# Swapping side chains on a minibinder

The target is an abortive infection protein-like C-terminal domain-containing protein from Lactobacillaceae.

Target sequence: MGCIGGTNVMNLQDFRTRADVFLVGGIQEKFIEMTTKYNEGNYGDAVAMAKTLVESTCAYVYHAVTNKEIEEDKGHVQVTGNYTIGMYAAVRETLRLFAAQLPNFEQTEKIATTTCDLVQSIADLRNSAAAAHGGRTRSIPPAKLEALLAIEISEDLAATLLLMLHKYQYPDDFNVIGSLIDKTDDMESYVDVNDTGRYVVDSPQFNIGYTVIQSIIQSVDYEVKKLPMNQNVDAEHIKDIVMDYLPKDAKFEGMESDQMYKFYSEVHDTHYSAVFTDLNPGMILTISSFDETLYNA

Starting binder: MSGMSRAKRYRALNQATHIYQALIWSARRNGGDDDDDEDEEAFERAIEVVRKAFKLSDEEVELLREDLRELL

All structures and binding effects here are computed, not measured.

## Trial 1: Y10F

The starting binder is our baseline, the design to beat. Its Tyr10, in helix 1, rests against target Tyr295. Does the tyrosine's hydroxyl matter?

Result: Predicted affinity is about the same, so the baseline stays. Phenylalanine still meets target Tyr295 and also touches Phe290, suggesting that the ring is enough.

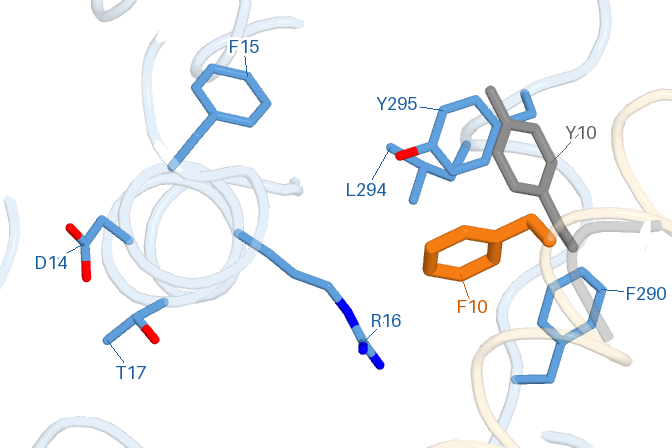
Y10F, with the old side chain gray, the new one orange, and target residues, including Phe290 and Tyr295, blue. Each close-up shows one of several predicted models, with close polar atoms joined by dashes; the discussion ignores those that don't recur across predictions.

## Trial 2: A53Q

Binder Ala53, in helix 2, nestles against target Met260 and Val275 while its backbone hydrogen-bonds to Ser257. What does a longer, polar glutamine do here?

Result: The swap comes out far behind in the prediction and is dropped. No reliable bound arrangement emerges, so we can only infer that the site is too tight for glutamine.

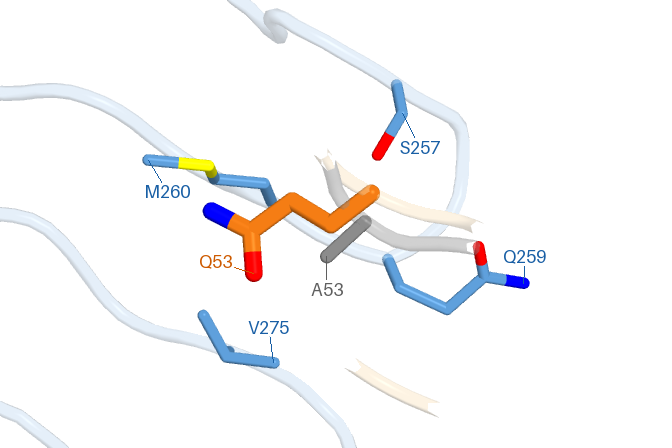
A53Q laid onto the baseline pose, beside target Ser257, Met260 and Val275.

## Trial 3: W25L

In helix 1, Trp25 lies across target Tyr190, Arg198 and Val200. How does a smaller hydrophobic side chain compare?

Result: Predicted affinity is lower, and tryptophan stays. Leucine reaches only Arg198 of those three partners. The lost coverage probably outweighs a new contact between binder His18 and target Thr286.

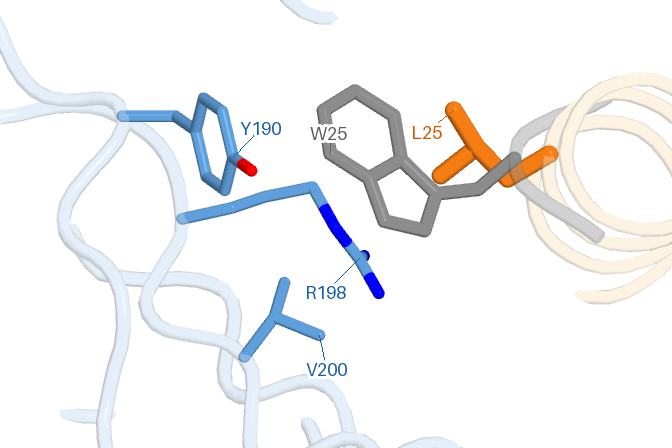
W25L with target Tyr190, Arg198 and Val200.

## Trial 4: I19P

Binder Ile19 sits within helix 1, against target Val275 and Thr286. What happens with proline in its place?

Result: Predicted affinity decreases sharply, and the swap is discarded. The binder cannot be placed with confidence. Proline lacks the backbone NH needed for helical hydrogen bonding, so it probably distorts the main binding helix.

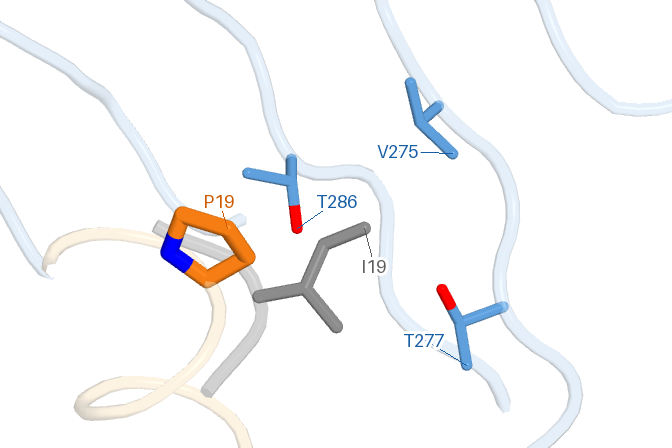
I19P with target Val275, Thr277 and Thr286.

## Trial 5: R9K

Arg9 also belongs to helix 1 but has no lasting contact with the target. Does it matter which positive residue sits here?

Result: The prediction hardly moves, and arginine is retained. Lysine finds no steady partner either, which likely explains the tie.

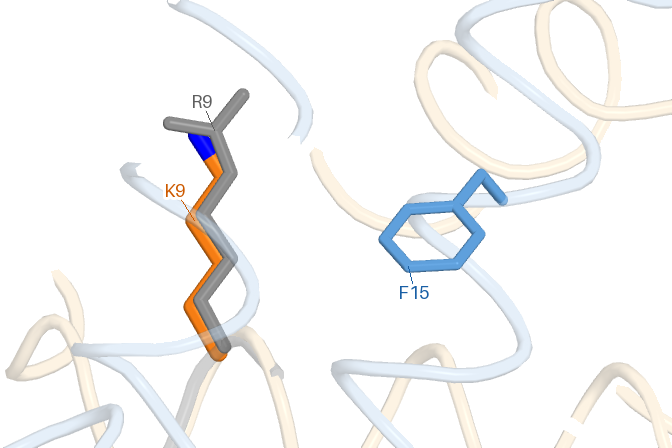
R9K with target Phe15.

## Trial 6: Q15R and F54L

In helix 1, Gln15 touches target Val275 and hydrogen-bonds to Ser288 and the Thr286 backbone. In helix 2, Phe54 leans on target Met260. What follows from adding a charge at one site and removing a ring at the other?

Result: The pair comes out behind in the prediction, and neither swap is kept. The binder docks differently, with Arg15 touching target Val275 and hydrogen-bonding to Gln259, Thr277 and the Phe276 backbone. Binder Leu54 has no stable contact. The new bonds apparently fail to repay the losses, though either swap could be responsible.

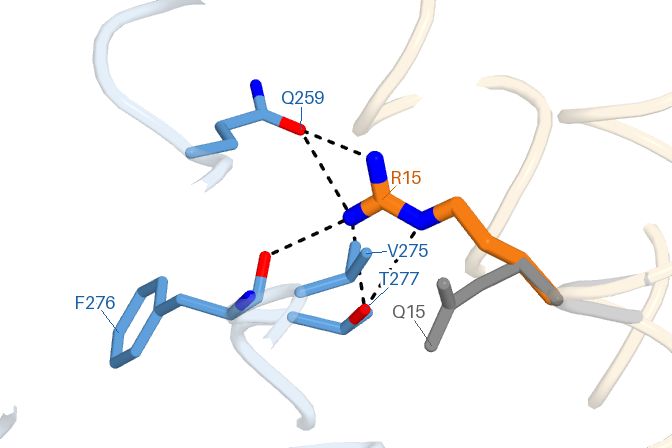
Q15R, with the old binder laid onto the new pose, beside target Gln259, Val275, Phe276 and Thr277.

## Trial 7: I19V and W25D

Binder Ile19 contacts target Val275 and Thr286, and binder Trp25 covers target Tyr190, Arg198 and Val200. What if we trim the first and make the second small and acidic?

Result: Predicted affinity increases, and both swaps enter the baseline. In a shifted pose, Asp25 forms a salt bridge with target Arg198 and a hydrogen bond with Tyr190. Binder Val19 keeps target Thr286, and binder Ala7 picks up target Phe290. Charge pairing may supply what leucine could not at position 25, but neither swap is tested alone.

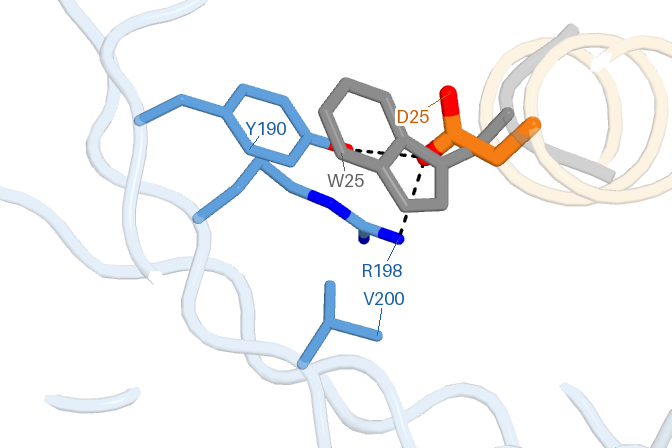
W25D with target Tyr190, Arg198 and Val200.

## Trial 8: Q21I

Gln21, in helix 1, only grazes target Asp192. How does a branched, nonpolar residue fare here?

Result: Q21I comes out ahead in the prediction and is carried forward. Isoleucine settles against target Arg198, plausibly using the hydrocarbon stretch of that side chain. Binder Asn14, His18 and Asp25 gain contacts with target Ser289, Thr211 and Asn207, respectively, while binder Ala7, His18 and Arg29 lose others, so the benefit may be partly indirect.

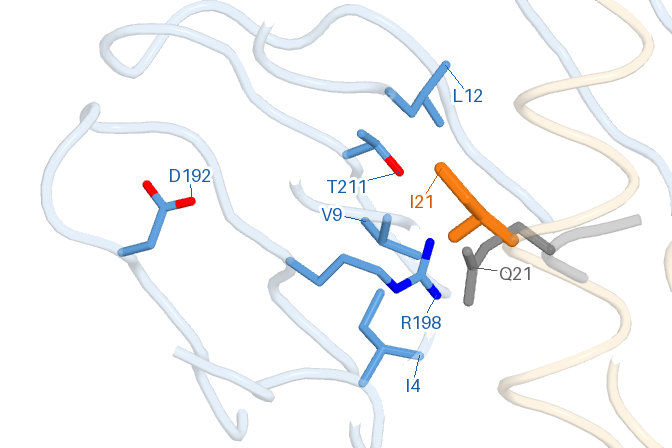
Q21I with target Asp192, Arg198 and Thr211.

## Trial 9: L72P

Leu72, the binder's last residue, lies in a loop with no regular target partner. What does proline do in this setting?

Result: Predicted affinity is essentially unchanged, so the baseline stands. Proline just brushes target Asn194, and binder Asp25 adds packing against target Arg198. Proline is probably tolerated because there is no helix here to break.

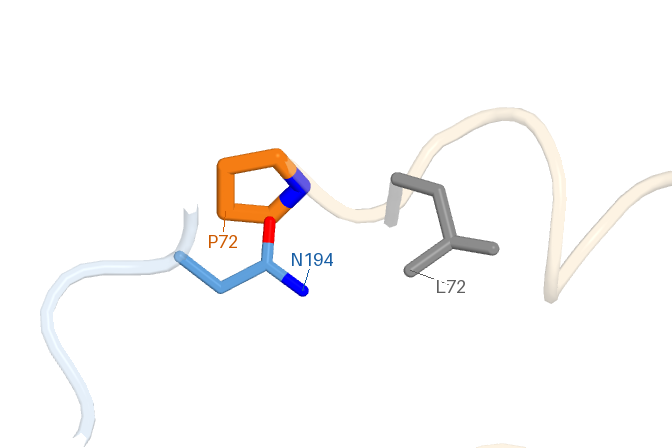
L72P, with the old binder laid onto the new pose, beside target Asn194.

## Trial 10: L72I

Would isoleucine, which branches closer to the backbone, behave differently from that same unengaged Leu72?

Result: The two are roughly level in the prediction, and leucine remains. Isoleucine skims target Asn194, presumably too lightly to count.

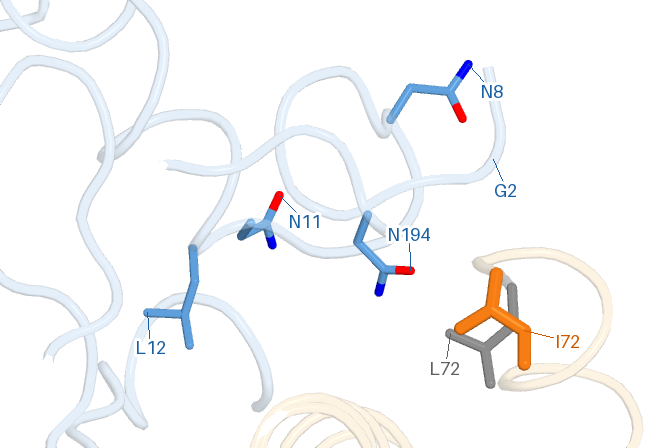
L72I with target Asn8, Asn11, Leu12 and Asn194.

## Trial 11: R6E

Early in helix 1, Arg6 makes glancing contact with target Tyr295. What does reversing its charge do?

Result: Predicted affinity holds about steady, and the swap is not adopted. Glutamate has no persistent contact, suggesting that charge matters little at this edge.

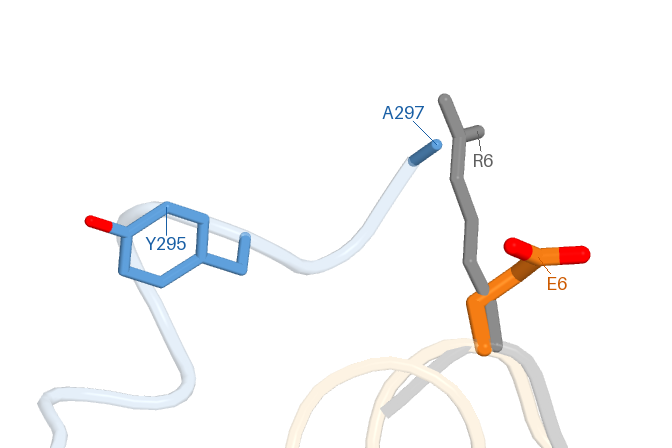
R6E with target Tyr295 and Ala297.

## Trial 12: R45K and A53L

In helix 2, Arg45 hydrogen-bonds to the backbone of target Asp278. Binder Ala53 touches target Val275 and bonds through its own backbone to Ser257. How do a different positive residue and a larger hydrophobic one fare together?

Result: Predicted affinity is much lower, and both swaps are rejected. Lys45 keeps the bond to target Asp278 and touches Thr277, while Leu53 meets target Met260 and Val275 but loses Ser257. The pose shifts: binder Asn14 and Gln15 lose hydrogen bonds, though His18 regains one. Given A53Q, crowding at position 53 is the likelier cause, but R45K may contribute.

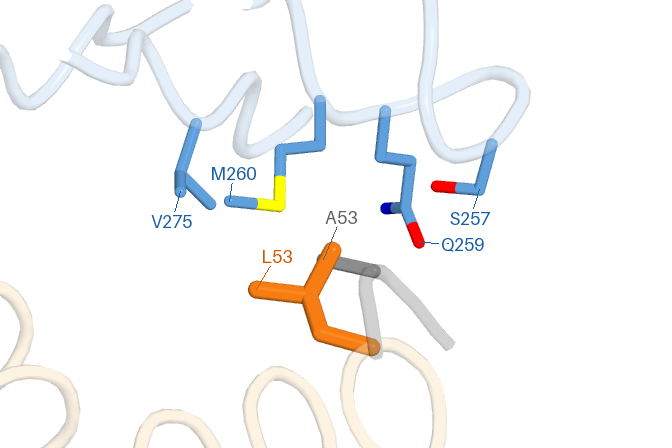
A53L with target Ser257, Met260 and Val275.

## Trial 13: K52S and L71I

Lys52, in helix 2, lightly brushes target Ser257 and Gln259. Leu71, in helix 3, has no consistent partner. What comes of shortening one and reshaping the other?

Result: The prediction is close to a tie, leaving the baseline in place. Ser52 keeps the same faint contacts, Ile71 grazes target Asn194, and binder Ala53 gains target Met260. Both swapped positions seem peripheral.

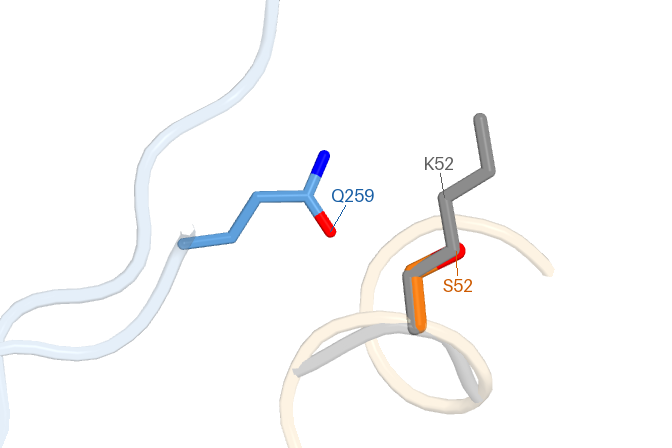
K52S with target Gln259.

## Trial 14: D39T

Asp39, in helix 2, has no steady hold on the target. Does replacing its charge with neutral threonine matter?

Result: There is no clear change in predicted affinity, so aspartate stays. Threonine is equally unengaged, and a new hydrogen bond from binder Gln15 to target Ser273 brings no evident gain.

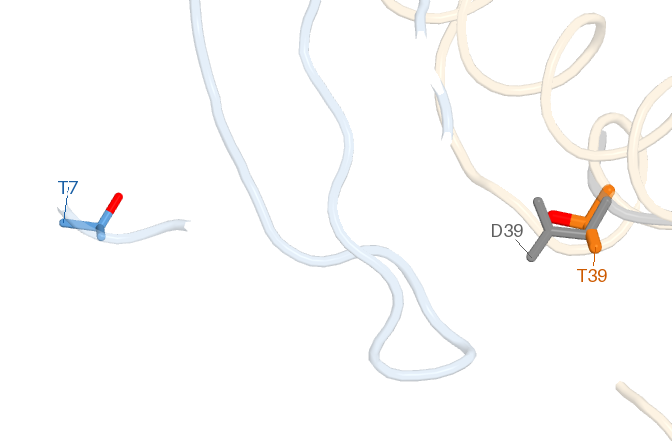
D39T with target Thr7.

## Trial 15: R11I and L72T

In helix 1, Arg11 lies against target Phe290, while binder Leu72 still lacks a partner. What if the first turns hydrophobic and the second polar?

Result: Predicted affinity decreases, and the pair is set aside. The binder adopts a different pose, with Ile11 against target Ile213 and Gln218 and binder Thr72 unengaged. Since other swaps at position 72 are neutral, suspicion falls on R11I, although it is not isolated.

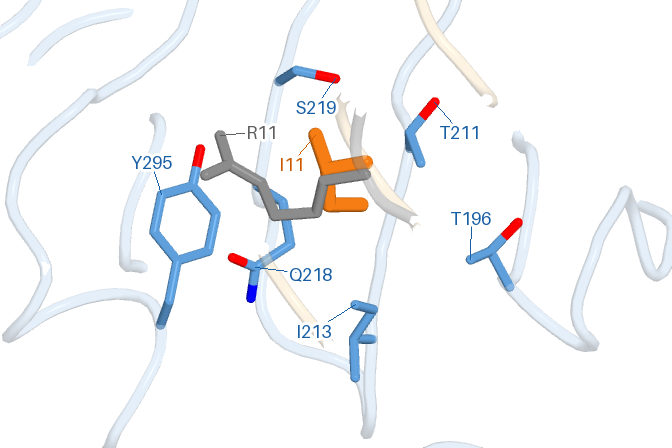
R11I, with the old binder laid onto the new pose, beside target Ile213 and Gln218.

## Trial 16: Q15M

Binder Gln15 still touches target Val275 and hydrogen-bonds to Ser288 and the Thr286 backbone. How does flexible, nonpolar methionine compare?

Result: Predicted affinity is higher, and Q15M joins the baseline. The hydrogen bonds disappear, but methionine fits against target Ser273, Val275 and Thr286. This strand surface may reward close packing more than polar bonds, which must repay the cost of shedding water.

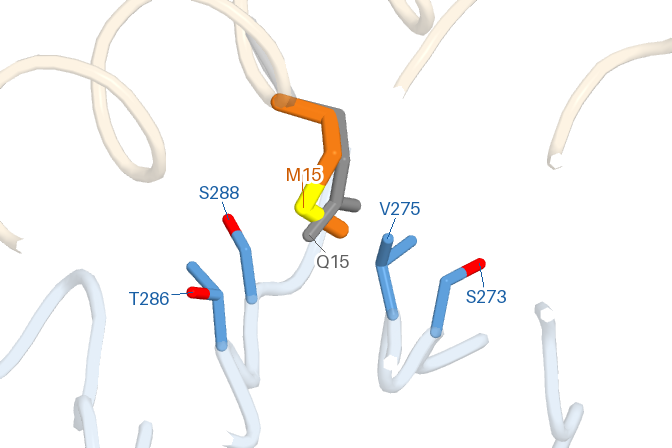
Q15M with target Ser273, Val275, Thr286 and Ser288.

## What does this target want?

The best design carries Q15M, I19V, Q21I and W25D, and its predicted affinity is far higher than the starting binder's.

Final binder: MSGMSRAKRYRALNMATHVYIALIDSARRNGGDDDDDEDEEAFERAIEVVRKAFKLSDEEVELLREDLRELL

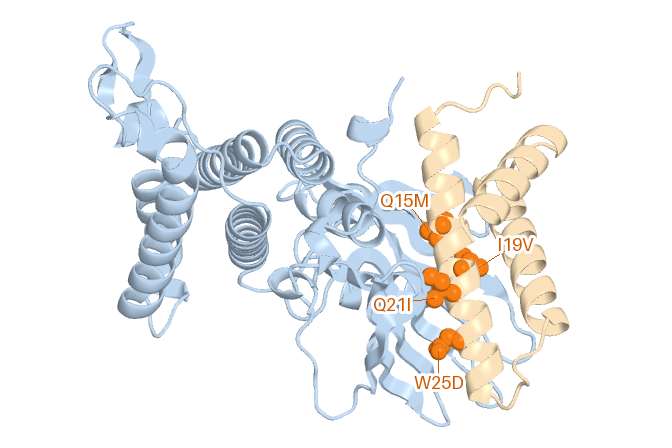
The final complex, with the target pale blue, the binder pale orange and the changed side chains as orange spheres.

The predictions favor an unbroken helix 1 lying across the target's strands. They prefer nonpolar side chains at binder position 15, against target Val275 and Thr286, and at 21, against target Arg198. Aspartate at 25 pairs with that same arginine and is favored together with valine at 19. At one end of the helix, an aromatic residue at 10 and arginine at 11 meet target Phe290. At the other, binder Ser26 and Arg29, both untested, make polar contacts with target Glu223 and Glu188.

On helix 2, the predictions favor a small alanine at 53, with Phe54 beside it on target Met260. They argue against bulk at 53, proline at 19, leucine at 25 and, less certainly, arginine at 15 or isoleucine at 11. The swaps tried at binder positions 6, 9, 39, 52, 71 and 72 offer no clear predicted gain.